Researcher: How does an antibody grip a surface where exposed hydrophobic side chains lie among lysines and acidic residues? The target is a DUF1292 domain-containing protein from Eubacteriales.

Target sequence: MDGGIVMEHNPLMSFNDGLEITYSDLKHNNGEDYIILYFEKPNGKESGFNSAKLKYPGNTFSEVNGFNESEMEELMKHAAKTAPLALEFSKEDSVAEV

Starting Fv: VH: DVQLQESGPGLVKPSQSLSLTCSVTGYSITNDSYWNWIRQFPGNKLEWMGYISFMGLKHYNPSLKNRVSITRDTSKNQFFLKLNSVTAEDTARYYCTRDEDGLDYWGQGTLVTVSA VL: DIVMTQSQKFMSTSVGDRVSITCKASQNIYNLLAWYQQKPGQSPKLLIYSASTRHTGVPDRFTGSGSGTDFTLTINNMKSEDLADYFCQQEYDYPITFGAGTKLELK

Structure prediction before any mutation:
Amino acid sequence: MDGGIVMEHNPLMSFNDGLEITYSDLKHNNGEDYIILYFEKPNGKESGFNSAKLKYPGNTFSEVNGFNESEMEELMKHAAKTAPLALEFSKEDSVAEV
Amino acid sequence: DVQLQESGPGLVKPSQSLSLTCSVTGYSITNDSYWNWIRQFPGNKLEWMGYISFMGLKHYNPSLKNRVSITRDTSKNQFFLKLNSVTAEDTARYYCTRDEDGLDYWGQGTLVTVSA
Amino acid sequence: DIVMTQSQKFMSTSVGDRVSITCKASQNIYNLLAWYQQKPGQSPKLLIYSASTRHTGVPDRFTGSGSGTDFTLTINNMKSEDLADYFCQQEYDYPITFGAGTKLELK
Repeated sequence: MDGGIVMEHNPLMSFNDGLEITYSDLKHNNGEDYIILYFEKPNGKESGFNSAKLKYPGNTFSEVNGFNESEMEELMKHAAKTAPLALEFSKEDSVAEV
Repeated sequence: DVQLQESGPGLVKPSQSLSLTCSVTGYSITNDSYWNWIRQFPGNKLEWMGYISFMGLKHYNPSLKNRVSITRDTSKNQFFLKLNSVTAEDTARYYCTRDEDGLDYWGQGTLVTVSA
Repeated sequence: DIVMTQSQKFMSTSVGDRVSITCKASQNIYNLLAWYQQKPGQSPKLLIYSASTRHTGVPDRFTGSGSGTDFTLTINNMKSEDLADYFCQQEYDYPITFGAGTKLELK
């Protein structure tokens, strides 16, 4: 974080169907470390994206826009595989700035 | 029809490295899937070793203490396992698998014995 | 690590029976649970994913149920070709982990 820039959307996964997963910088709340995963996918309209957020650990979705229940199940499966790795990356990035 | 096949030496000496190849046909390893190595010990215990994703993201079992490396060659549609510093405890049947909605395709497995 | 417990290592059964194999997770894994069948000399074969969804080609006599920590694989009208080892597996957290397996045997 040298220079005071906060990275809200660090790259994690880009899927062939247009789904993008990014992760936040490491966050702290009451002694617990966590991140937010961001999900974005074009919805077939010129300016439109489906989007969602997921807090990890805990796997709690919020701010869900456009994704249906079946699509949300797919997002959860991808989150389960990749969120632990993203948390590890966010911790490494945080330490490297010391 | 998706098929996976493991290949590599069946006998490895202690302290050396185990190297295996998974050859995939009927599906590109760059399609939206996760490509795993799973091993099965004598007594049937299954252990996940790690994956390489369709875009090259790697994730390893922490229990393997940085001994494991998973790589790929997309031009050959293959991915690879390397396990360093093997002991007799690494004797197992090694499987490569695809993870899409669960581990839906498995190779036939290759037995690797670690013995002096 | 999430521990997956299959408390029954062996189960005796007969052709035509209804068989239930249980699996317990050491913490909430929601519905992120798969079941595998393994016959002697063969690779594991996916039966059920997402706790209750049958994989393509799996006969409808195989059903999965449960969520959270307690899961069940049920085989209705057991057939001789169903004699195998059955494993549960969680995909909720790292590392992904398997149960120790349940072997179905003839009475």

Modeller: It has to cover the nonpolar patches while accommodating the charges around them. All structures and binding effects here are computed, and none of these antibodies has been made or measured. Numbering is sequential along each chain, and residues without a VH or VL label belong to the target.

At the start, CDR-H2 covers the strand from M13 to F15 and the helix around L85. CDR-H1 meets N16, CDR-H3 faces K77 and K81, and CDR-L3 reaches Y56, N59 and P84.

Researcher: What does VH D99W do in CDR-H3?

Modeller: Predicted binding is sharply reduced. The aspartate packs against K81 and forms a salt bridge with it, whereas the tryptophan variant cannot be placed reliably on the target. Lost charge, added bulk or both could be responsible.

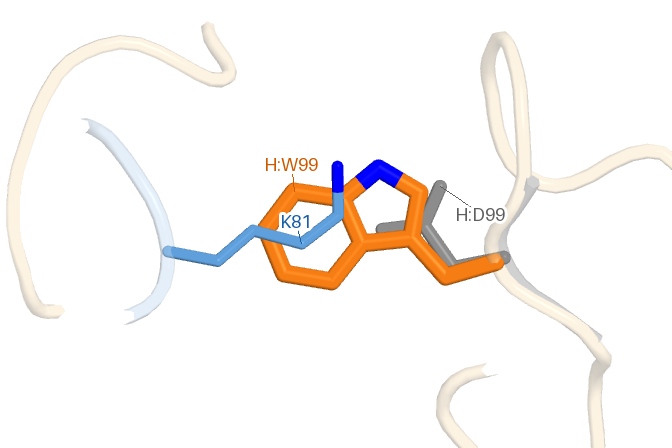
VH D99W is overlaid on the earlier pose near K81, with the old side chain gray, the new one orange and target residues blue. Dashes in these pictures mark polar contacts in a single prediction; the text goes by what most predictions agree on, which may be fewer bonds.

Researcher: And VH D101R, in the same loop?

Modeller: Computed binding is essentially unchanged, so the aspartate stays. It pairs with K77 but sits near the like charge of E74. Arginine pairs with E74 instead and makes a backbone hydrogen bond with K77. With both charges on this helix, either sign apparently finds a partner.

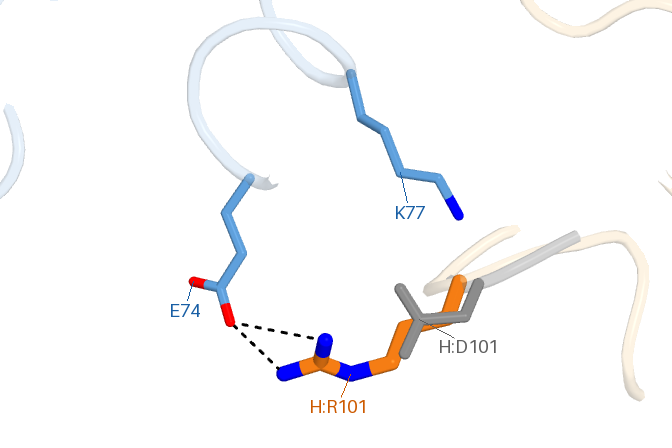
VH D101R is shown with E74 and K77.

Researcher: What about VH S53T in CDR-H2?

Modeller: Predicted binding is improved, making this the current lead. Serine only grazes M13, while threonine's extra methyl group plausibly lets it settle against that hydrophobic side chain. Elsewhere, VH L57 reaches L12, and VH E100 gains a backbone hydrogen bond with K81 as VH D99 stops packing against that lysine, so the benefit may not be purely local.

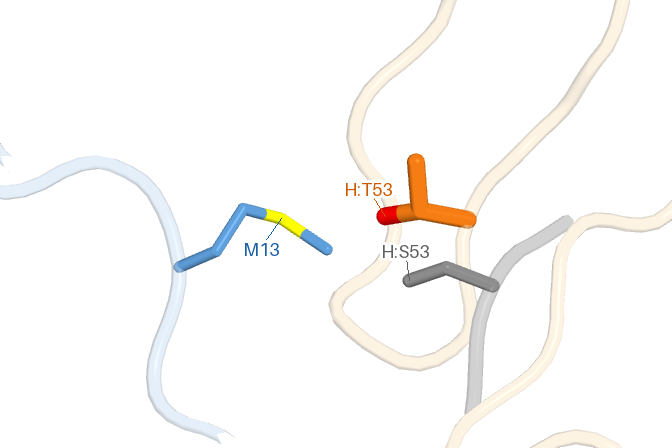
VH S53T is shown beside M13.

Researcher: How does its neighbour respond to VH F54L?

Modeller: The variant scores level with the current lead and is not kept. Phenylalanine lies across M13, S14 and F15; leucine gives up S14 but holds the hydrophobic pair. Nearby contacts shift too, with VH Y34 leaving M13 and hydrogen bonding to H78. An aromatic ring seems dispensable here.

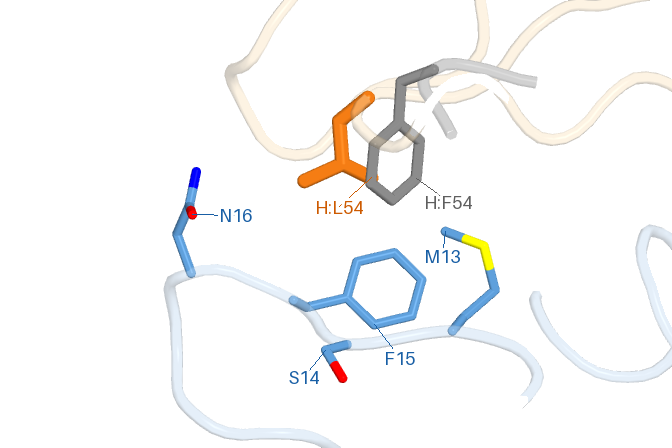
VH F54L is shown with M13, S14, F15 and N16.

Researcher: What happens with VH H59Y, further along CDR-H2?

Modeller: Computed binding goes up, and the swap joins VH S53T in the current lead. Histidine rests on P84 and L85. Tyrosine keeps both and extends to E88, and its larger ring probably covers this nonpolar stretch of helix better.

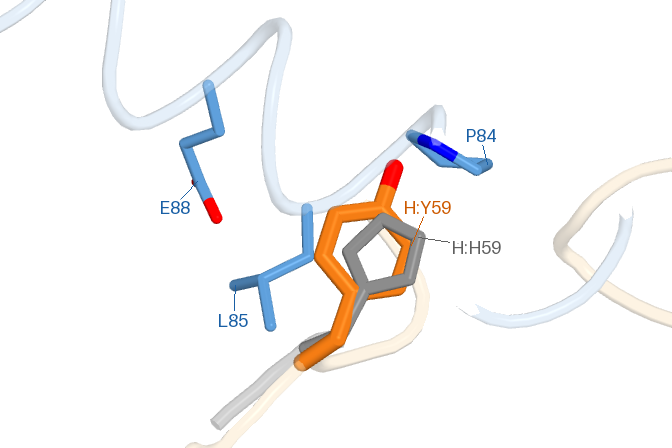
VH H59Y is shown against P84, L85 and E88.

Researcher: Does VL L32I in CDR-L1 make a difference?

Modeller: Predicted binding hardly moves, so leucine remains. It skims M76, K77 and A80, while isoleucine makes firmer contact with M76. VL E91 gains a salt bridge to K81, but VL D93 loses its packing against Y56, and these changes may cancel.

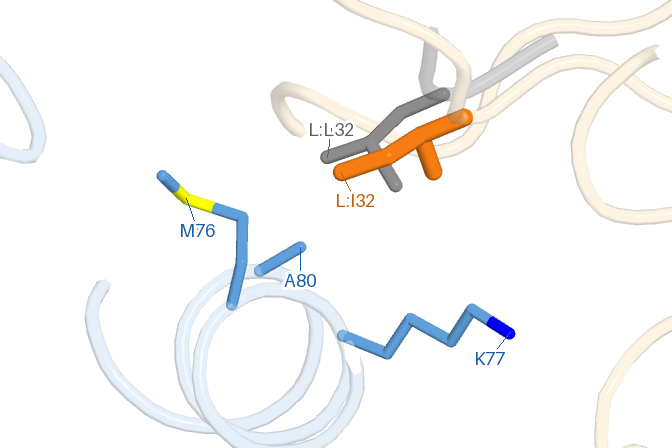
VL L32I is shown near M76, K77 and A80.

Researcher: How does VH Y59K compare?

Modeller: It scores below the current lead. Lysine still touches P84 and L85 and forms a salt bridge with E88, while VL D93 loses its packing on Y56. An exposed ion pair may be poor compensation for a broad ring over hydrophobic residues.

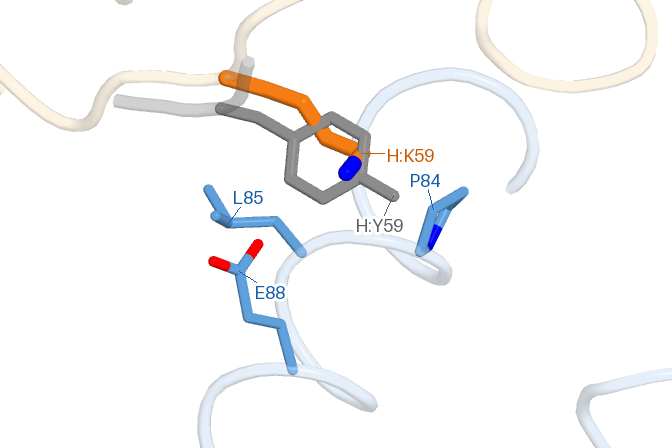
VH Y59K is shown with P84, L85 and E88.

Researcher: What comes of VL Y94F in CDR-L3?

Modeller: Predicted binding is improved, and the current lead takes on this swap. Tyrosine lies against A80, K81 and P84; phenylalanine retains only K81 and P84, so extra contact is not the explanation. The hydroxyl has no hydrogen bond to the target, and removing it may spare the cost of shedding its water.

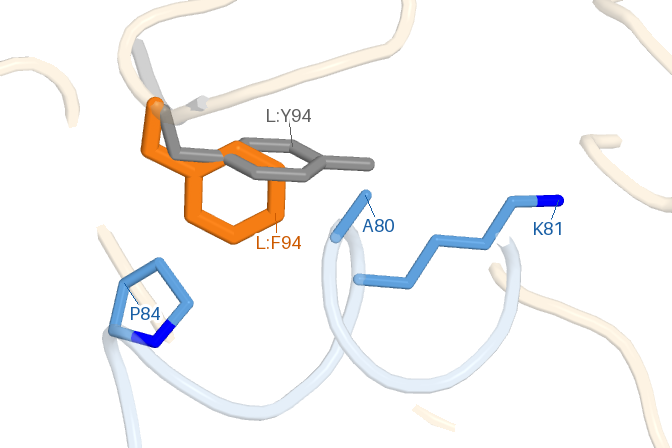
VL Y94F is shown with A80, K81 and P84.

Researcher: And VH D32E in CDR-H1?

Modeller: Computed binding holds steady, and the aspartate is retained. Both acids pack against F15 and N16 and hydrogen bond to the N16 backbone. The site appears to have room for the extra methylene without rewarding it.

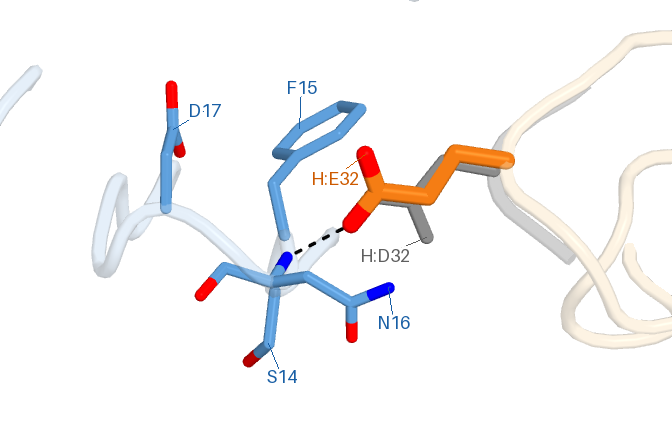
VH D32E is shown beside S14, F15, N16 and D17.

Researcher: Where does VH Y59L land?

Modeller: Below the current lead in predicted binding. Tyrosine now touches just P84 and L85, and leucine touches the same residues, so the contacts leave the drop unexplained. A flat ring may fit this surface better than a branched aliphatic chain.

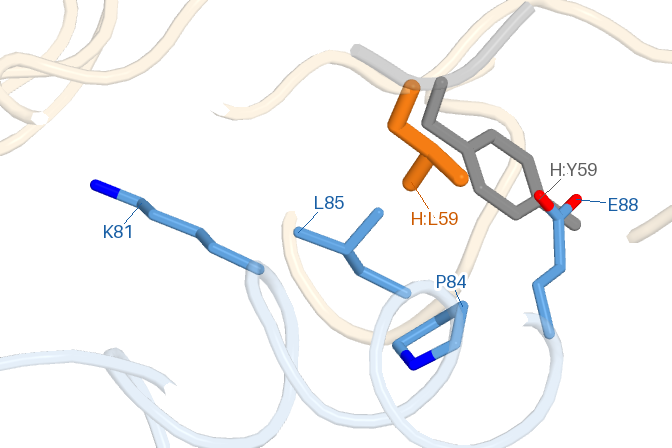
VH Y59L is shown with K81, P84, L85 and E88.

Researcher: What is the effect of VH Y34F in CDR-H1?

Modeller: Computed binding goes down. Either ring sits against M13, K81 and T82, giving no obvious cause. The tyrosine hydrogen bonds to H78 in some designs, including the starting one, though not in the current lead. A polar role for its hydroxyl is therefore possible but uncertain.

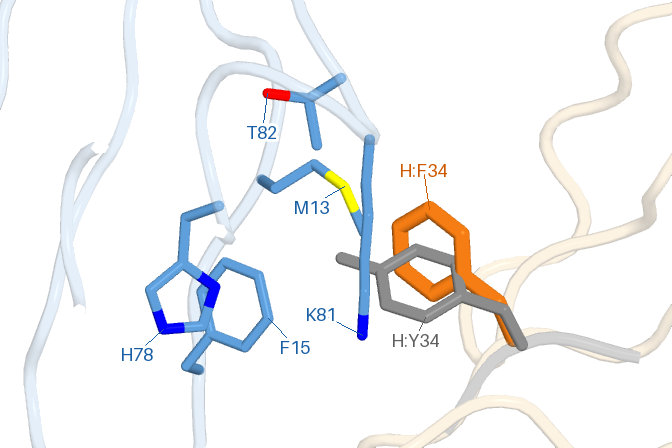
VH Y34F is shown among M13, F15, H78, K81 and T82.

Researcher: What about VH Y59H, which restores the starting residue?

Modeller: That variant scores far below the current lead. Histidine keeps P84 and L85, and even adds packing and a hydrogen bond with E88. The contacts do not account for so large a fall, but as with lysine, a polar link to E88 seems no substitute for tyrosine's ring.

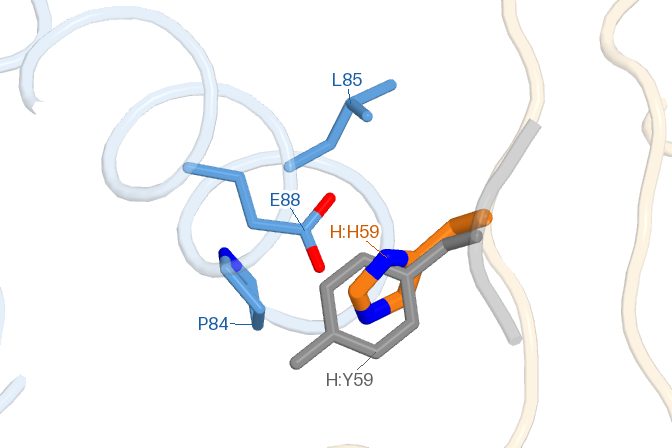
VH Y59H is shown with P84, L85 and E88.

Researcher: How does VH Y51D fare in CDR-H2?

Modeller: Predicted binding is greatly reduced. Tyrosine hydrogen bonds to the K81 backbone, while aspartate, probably too short, makes no stable contact with the target. VH E100 also loses its backbone hydrogen bond with K81. New contacts elsewhere, including VH M55 with S14 and VH L57 with M13, do not make up the difference.

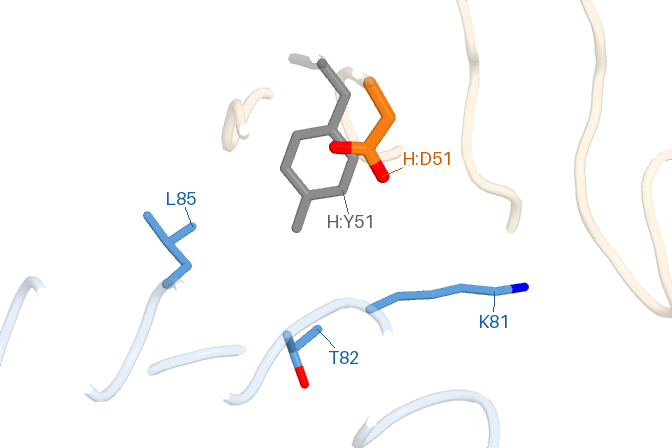
VH Y51D is shown near K81, T82 and L85.

Researcher: What does reversing a charge with VH D32R do?

Modeller: Computed binding goes down. Arginine forms a salt bridge with D17 but abandons the packing on F15 and N16 and the hydrogen bond to the N16 backbone. Since glutamate preserves those and is tolerated, they appear to matter more than pairing with D17.

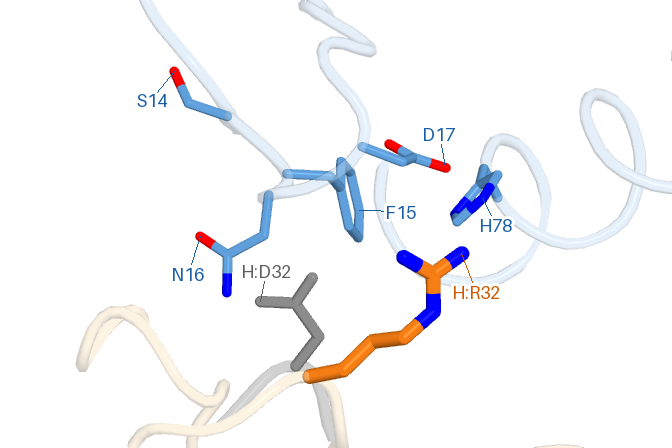
VH D32R is shown with S14, F15, N16, D17 and H78.

Researcher: And VL Y30Q in CDR-L1?

Modeller: Predicted binding is about the same, and the swap is left out. Tyrosine has no consistent contact with the target, and glutamine only brushes N59 and M76, as expected of a peripheral position.

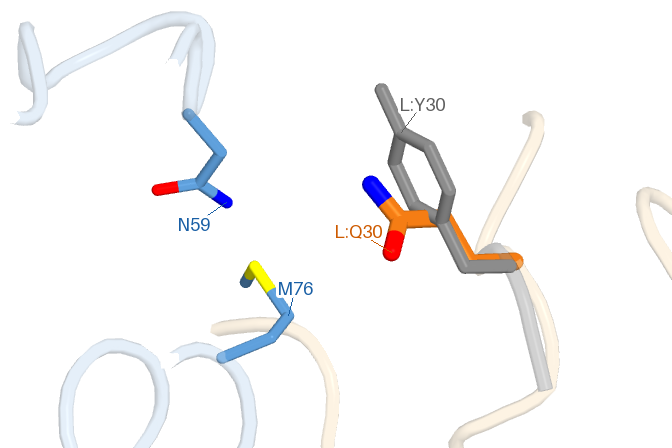
VL Y30Q is shown near N59 and M76.

Researcher: What happens with VH F54I?

Modeller: Computed binding goes down steeply. Phenylalanine spans M13 and F15, but isoleucine holds only F15, and gains elsewhere, such as a backbone hydrogen bond between VH T30 and N16, do not compensate. Leucine keeps both partners and is tolerated, suggesting that isoleucine's branch near the backbone gives it the wrong shape to reach M13.

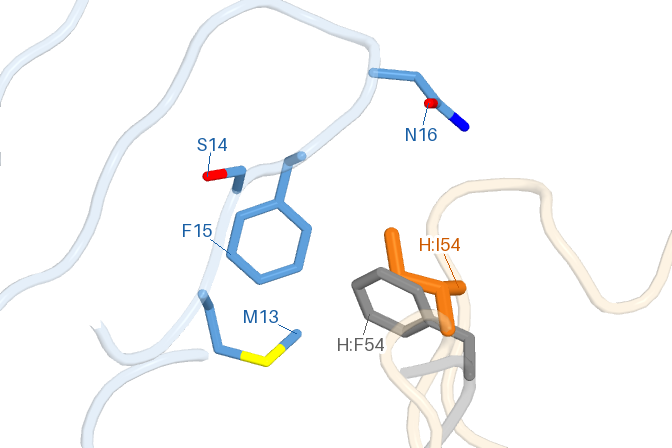
VH F54I is shown with M13, S14, F15 and N16.

Researcher: Which design comes out best overall?

Modeller: The one with VH S53T + VH H59Y + VL Y94F. It scores far above the start in predicted binding, and its interface is modelled with confidence.

Final Fv: VH: DVQLQESGPGLVKPSQSLSLTCSVTGYSITNDSYWNWIRQFPGNKLEWMGYITFMGLKYYNPSLKNRVSITRDTSKNQFFLKLNSVTAEDTARYYCTRDEDGLDYWGQGTLVTVSA VL: DIVMTQSQKFMSTSVGDRVSITCKASQNIYNLLAWYQQKPGQSPKLLIYSASTRHTGVPDRFTGSGSGTDFTLTINNMKSEDLADYFCQQEYDFPITFGAGTKLELK

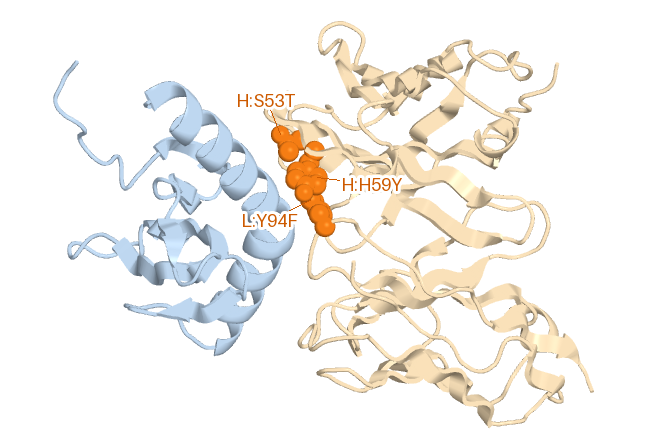
The final complex is shown with the target pale blue, the binder pale orange and side chains that differ from the start as orange spheres.

Researcher: So what does this target want from a binder?

Modeller: The predictions favor well-shaped cover for two hydrophobic patches. Over M13 and F15, that means threonine at VH 53, phenylalanine or leucine at VH 54, and tyrosine at VH 34. Over P84 and L85, it means tyrosine at VH 59, with VL F94 against P84 and K81.

They also favor keeping the polar anchors: VH D99 for the charge of K81, VH Y51 for its backbone, and either acid at VH 32 for the N16 backbone. VH 101, VL 30 and VL 32 tolerate the swaps tried.

They disfavor tryptophan at VH 99, aspartate at VH 51, isoleucine at VH 54, phenylalanine at VH 34, and leucine, lysine or histidine at VH 59. Above all, avoid trading a well-seated side chain for a new polar link to D17 or E88.